A nanobody against a DUF5348 domain

The nanobody covers a surface of strands and neighbouring loops on a DUF5348 domain-containing protein from Chloroflexota, a patch that mixes charged, polar and hydrophobic side chains. Every structure here is computed, and every statement about binding is inferred from those models, not measured.

Target sequence: MRIIVDSNLEGSFHGFDGGRVFKFTTGQIWEQAEYKYHYHYAYRPAAQIIEDQGSFYLQVSGMNDRVKVKKVR

Starting nanobody: QVQLQESGGGLVQAGGSLRLSCAASGSISRIIDTGWYRQAPGKQRELLASILNGGDTSYADSVKDRFTISRDNAKNTVYLQINSLKPEDTAVYYCNSLILSRSGRYEEYWGQGTQVTVSS

Predicted structure:
Amino acid sequence: MRIIVDSNLEGSFHGFDGGRVFKFTTGQIWEQAEYKYHYHYAYRPAAQIIEDQGSFYLQVSGMNDRVKVKKVR
Amino acid sequence: QVQLQESGGGLVQAGGSLRLSCAASGSISRIIDTGWYRQAPGKQRELLASILNGGDTSYADSVKDRFTISRDNAKNTVYLQINSLKPEDTAVYYCNSLILSRSGRYEEYWGQGTQVTVSS
């Protein structure tokens, strides 16, 4: 398991749903790659991209779960 | 293959409002991220607001109290409501979208721009 991004999400964040897009303040964009619903509001939350066994996951500060993602750019 | 077209600009008196539109057409599967930018003569283009697929938004501090970004997914159109306009807001306004095409590729597009002119 390896942290590959450790930064903040830009703007408002409303948790996970289907096909959500997450933009880091670094400019990287990641897209949710599995359906998972979990409402959580934060403004510019700290977040990480974690590589685990060949898959990528978004972990957001204040949430206790993560969601599979894929890099857009 | 994909085109963005801005509209809604024009001449307006200070204190007025406009709603800018960015309509996307072509071979689109999904609009990932749309940003509104502006560029005044002799200045660098600046990001004002963006909206992500799913509805999350961000705003530049300079405009967050006066500008609102929104989206109509049925029309593939993103709006920028620009209120309490000042002469300093005079610029060409551009939209930029990151789009997943029907061929499965992520591609970035710019519109041609719409002029906003605010008179005192």

Residues are numbered sequentially along each chain, not by an antibody scheme. Each round mutates the running best, initially the starting nanobody, and is compared with it.

What happens when CDR1 takes I32V+D33T? Prediction: the variant scores far below the start. Originally I32 packs against target V21, and D33 forms a salt bridge with target K23. Valine is shorter and threonine uncharged, so both contacts could suffer, but the variant has no reliable pose and we cannot separate the two effects.

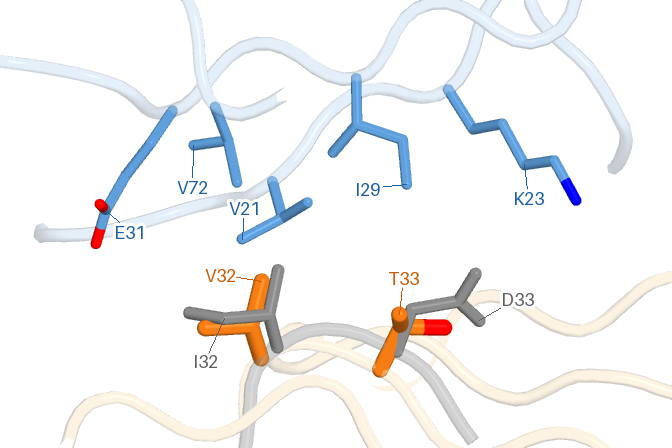
I32V+D33T near target V21, K23 and E31, with old side chains gray, new ones orange and target residues blue. These views use one predicted model apiece and draw its polar contacts as dashes; only those that persist from model to model count as bonds in the text.

How about D33V+Y106F, in CDR1 and CDR3? Prediction: binding is much weaker, with no dependable pose. Valine cannot pair with target K23, and phenylalanine lacks the hydroxyl that lets Y106 hydrogen-bond to target E31 while packing on V72. Either loss might be responsible.

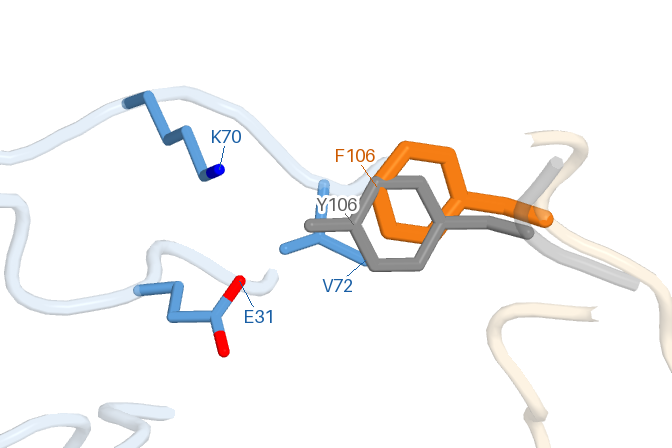
Y106F, superimposed on the earlier pose, near target E31, K70 and V72.

Can CDR3 take E108Y? Prediction: this scores well below the start. E108 forms a salt bridge with target R73, and with tyrosine the model finds no convincing placement. Losing the negative charge is a plausible cause.

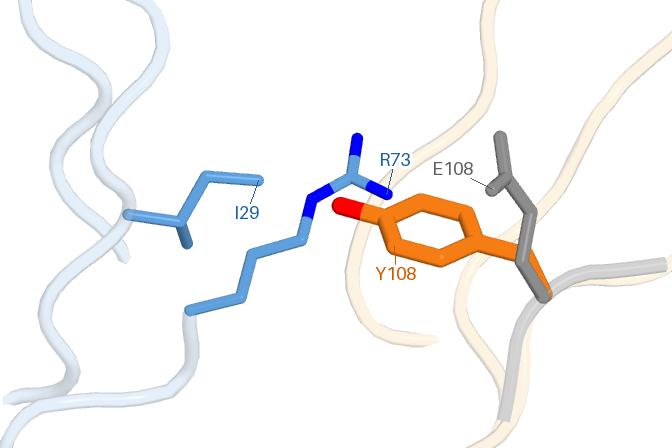
E108Y, overlaid on the earlier pose, beside target I29 and R73.

What does D33E do in CDR1? Prediction: binding is stronger, and this becomes the running best. Glutamate keeps the salt bridge to target K23 and now also packs against that lysine. Its extra methylene probably adds contact while preserving the charge pair.

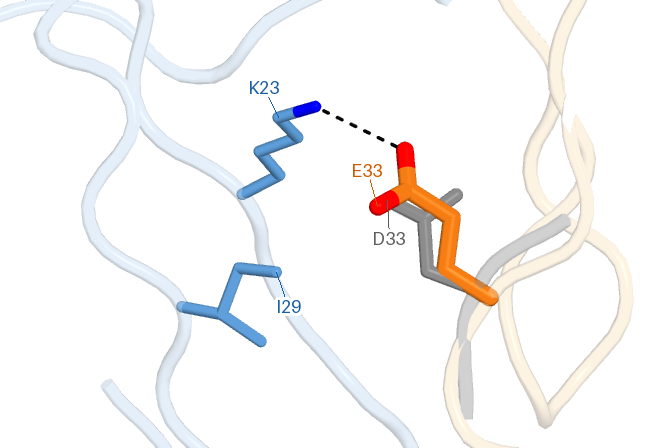
D33E beside target K23 and I29.

And Y106D in CDR3? Prediction: it falls far below the running best. The aspartate packs on target R73 and forms a salt bridge with it, but tyrosine's contacts with target E31 and V72 are gone, although binder I32 now reaches V72. A new charge pair apparently cannot replace a ring that both packs and hydrogen-bonds.

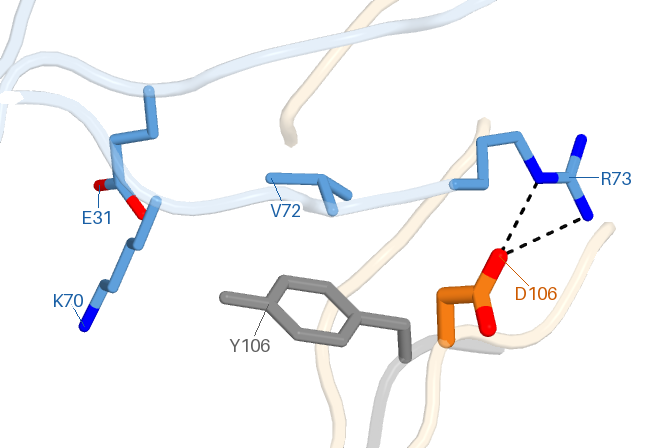
Y106D among target E31, K70, V72 and R73.

What follows from G54D+L98W, in CDR2 and CDR3? Prediction: much weaker binding. G54 only grazes target R20, and D54 finds no lasting partner. W98 packs on target V72 as well as R73, leucine's partner, but the pose shifts: binder E33 stops packing on target K23, and binder L52 on target F22. Binder R30 also leaves the like-charged target K70. Either mutation could drive the shift.

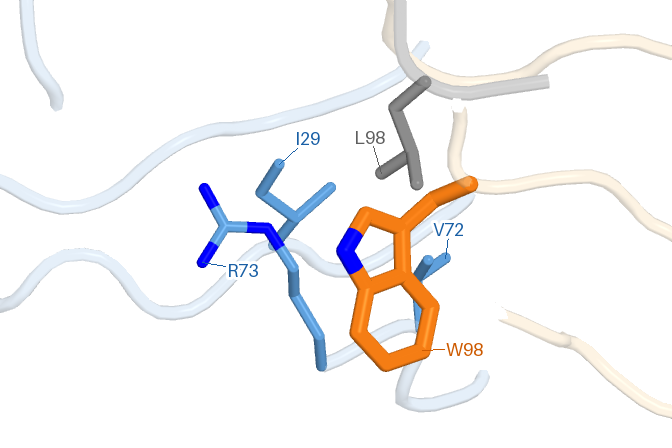
L98W near target I29, V72 and R73.

Does CDR3 accept L98I+Y106L? Prediction: the pair scores far lower and yields no trustworthy pose. Isoleucine moves the branch point of the side chain lying against target R73, while leucine at 106 cannot hydrogen-bond to target E31. Staying hydrophobic at both positions does not seem to be enough.

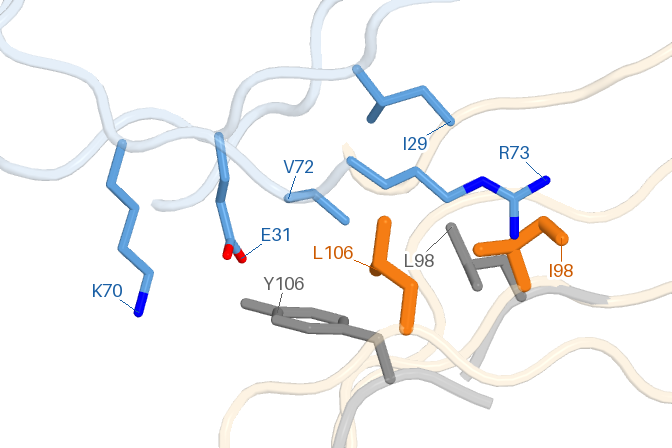
L98I+Y106L, placed on the earlier pose, near target E31, V72 and R73.

What about L98P alone? Prediction: binding is far weaker, and the placement is uncertain. Proline has less reach toward target R73 than leucine and constrains the backbone, so it may disturb both the contact and the base of CDR3.

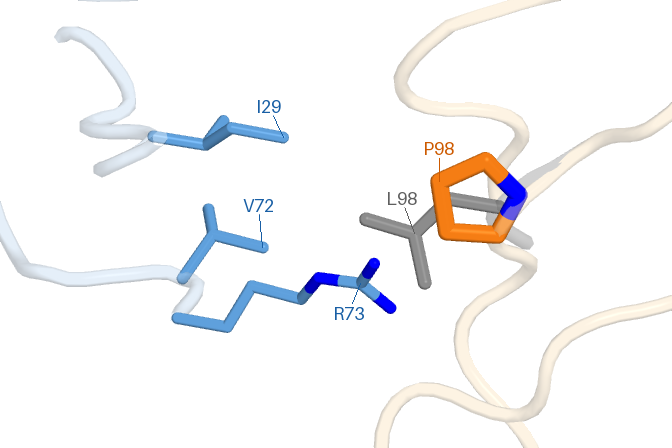
L98P, superimposed on the earlier pose, near target I29, V72 and R73.

How does R30K fare in CDR1? Prediction: it scores above the running best and takes its place. Arginine forms a salt bridge with target E31 but lies near the positive target K70. Lysine keeps the bridge without that close approach, packs on E31, and hydrogen-bonds to the backbone of target G19, a bond that binder N53 gives up. The slimmer side chain seems to fit this space better.

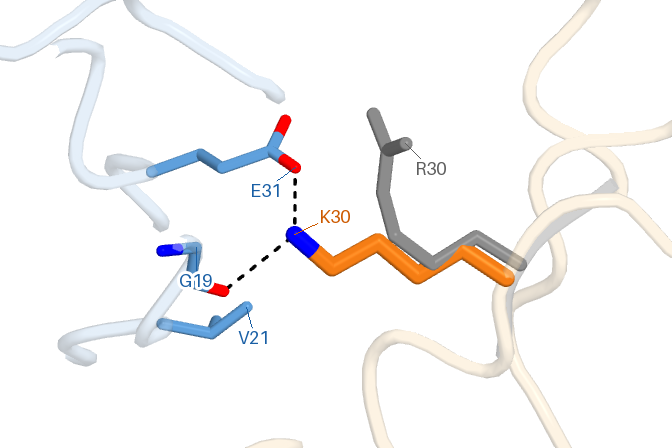
R30K beside target G19, V21 and E31.

What if that position then changes by K30N? Prediction: binding is weaker. Asparagine hardly reaches target E31, so the salt bridge and packing disappear, and the bond to target G19 passes back to binder N53. Position 30 appears to need length and positive charge.

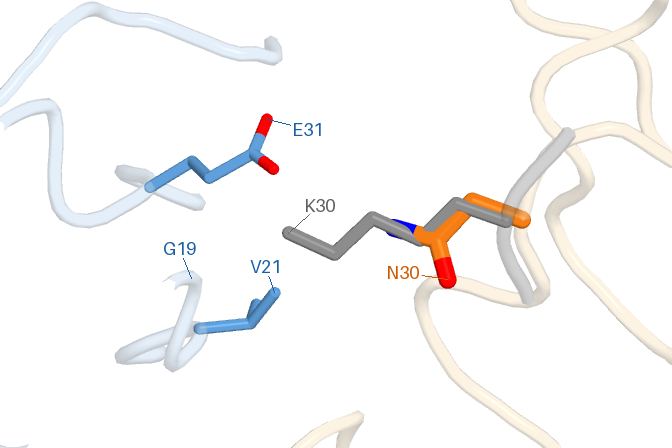
K30N near target G19, V21 and E31.

Where does I32S+L98Y leave us? Prediction: far below the running best, without a credible pose. Serine offers little of isoleucine's hydrophobic surface to target V21, and tyrosine puts a larger ring where leucine meets target R73. We cannot apportion the loss.

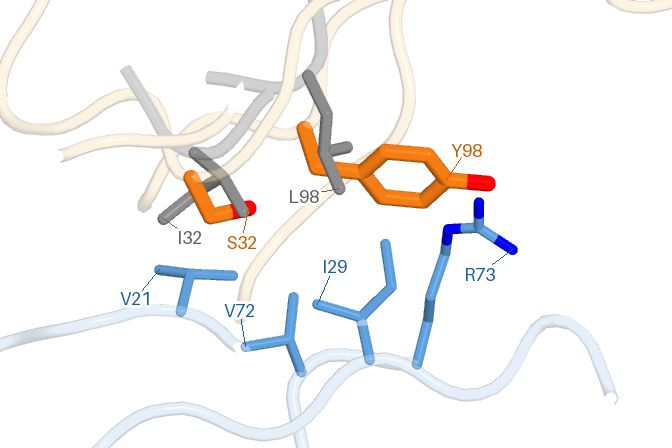
I32S+L98Y near target V21, I29, V72 and R73.

Now what of D56S+L98Q? Prediction: binding is much weaker, and no pose is well supported. D56, in CDR2, packs on target S12 and F13 and hydrogen-bonds to H14, including its backbone. Serine may be too short for that work, but glutamine simultaneously replaces the leucine against target R73.

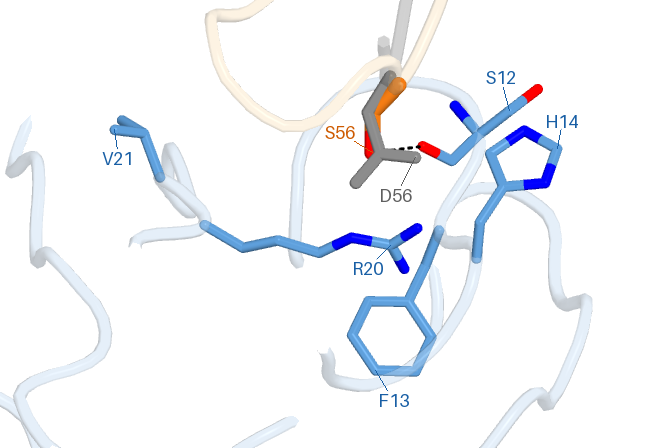
D56S beside target S12, F13 and H14.

Is there room for E108I? Prediction: it scores far lower, with no settled pose. In the running best, E108 now only brushes target R73, so a broken salt bridge is an incomplete explanation. An acid may still help near that arginine, or a branched hydrophobic residue may suit the loop poorly.

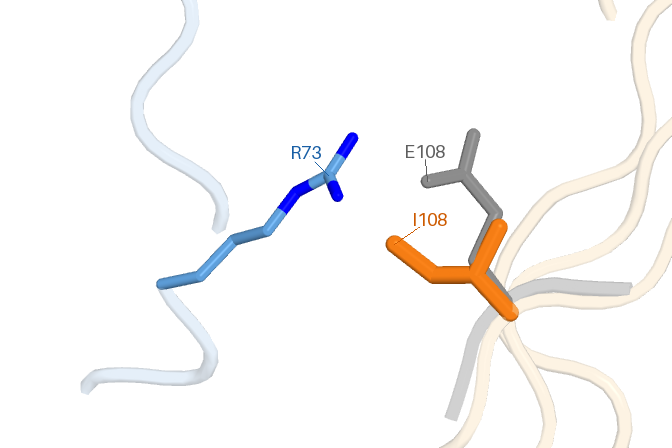
E108I, overlaid on the earlier pose, beside target R73.

What comes of G55D+E108D? Prediction: binding is stronger, and both mutations enter the running best. Position 55, in CDR2, has no persistent target contact before or after, whereas D108 forms a salt bridge with target R73 where glutamate made only a glancing contact. That bridge is a plausible reason, though neither mutation is tested alone.

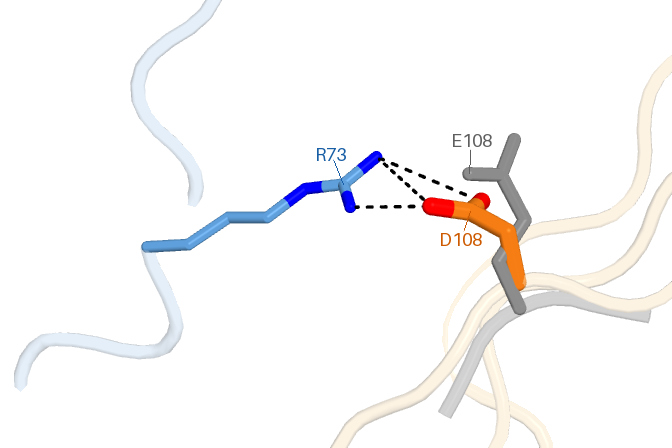
E108D beside target R73.

What does L98Q do by itself? Prediction: it scores far below the running best. Glutamine still packs on target R73, and binder T57 gains a hydrogen bond to target S12, but binder Y106 loses its bond to target E31. Leucine may therefore help position its CDR3 neighbours as well as touch the target.

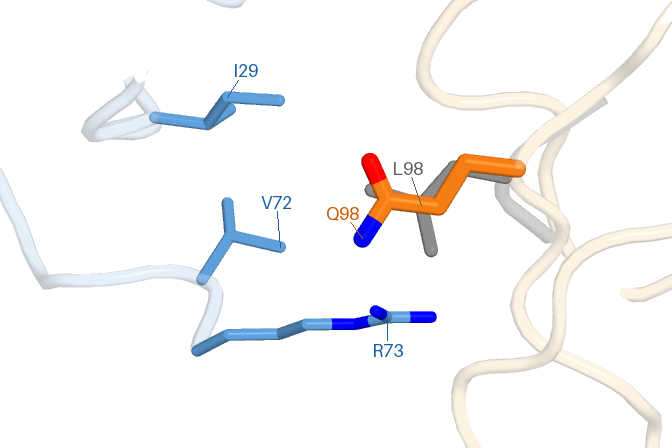
L98Q near target I29, V72 and R73.

Does T57L matter in CDR2? Prediction: binding is weaker. Both threonine and leucine hydrogen-bond to target S12 through their backbone, so the contacts do not explain the drop.

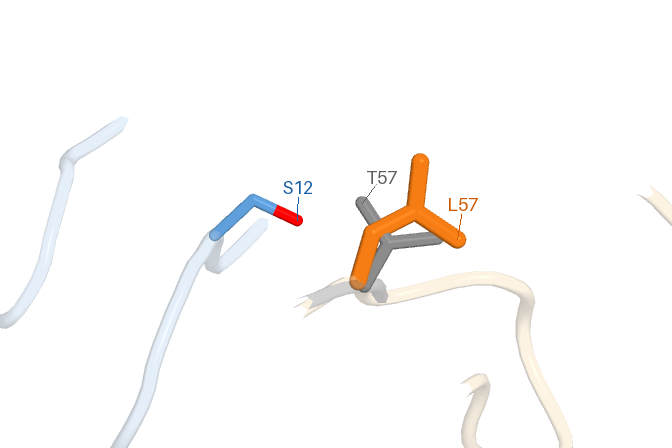
T57L beside target S12.

What is the effect of D108A? Prediction: the variant scores far lower. Alanine gives up the salt bridge to target R73 and holds no other target contact, suggesting that the carboxylate matters.

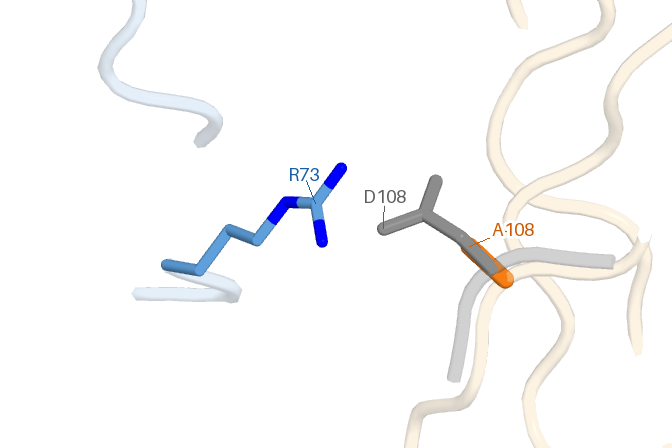
D108A near target R73.

And how does D108W compare? Prediction: binding is much weaker than with aspartate. Tryptophan could in principle stack on an arginine, but here it loses the bridge to target R73 and makes no stable contact. An added hydrogen bond from binder T57 to target S12 does not compensate.

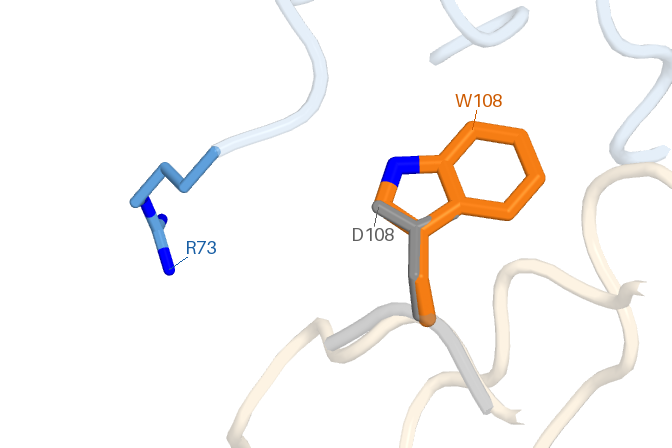
D108W near target R73.

The best design overall carries R30K+D33E+G55D+E108D. It scores far above the start, and its interface is predicted with confidence.

Final nanobody: QVQLQESGGGLVQAGGSLRLSCAASGSISKIIETGWYRQAPGKQRELLASILNGDDTSYADSVKDRFTISRDNAKNTVYLQINSLKPEDTAVYYCNSLILSRSGRYEDYWGQGTQVTVSS

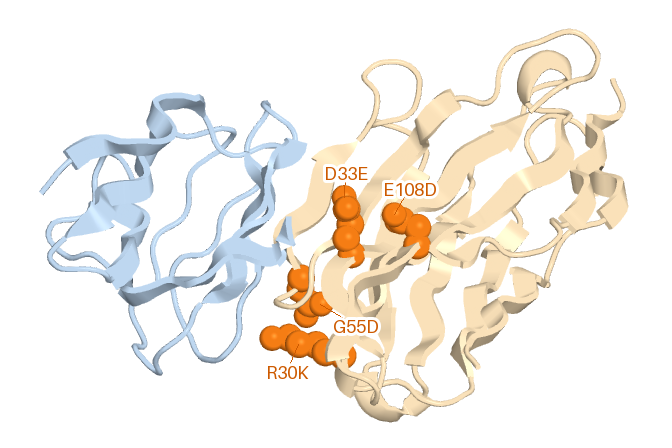
The whole final complex, with the target pale blue, the binder pale orange and side chains that differ from the start as orange spheres.

So what does this target want from a binder? The predictions favor three charge pairs, each with a particular side chain: lysine at binder position 30 for target E31, glutamate at 33 for target K23, and an acid at 108 for target R73, with aspartate forming that bridge in the best design. Each improvement keeps the charge at one of these positions and changes the side chain's length or shape, in one case alongside G55D, whose contribution is unknown.

They also favor keeping L98 against target R73, and Y106 against target V72 and E31. Binder I32 on target V21 and D56 on the target's S12 to H14 loop look worth keeping, though they are changed only in pairs. Threonine is preferred to leucine at 57. The rest of the modelled CDR2 interface is untested: L52 covers target V21, F22 and K23, N53 pairs with the backbone of V21, and S58 hydrogen-bonds to target E10.

The changes to avoid, on these predictions, are neutral residues at the charge pairs, replacements for L98, and trading the tyrosine at 106 for another acid next to the target's arginine.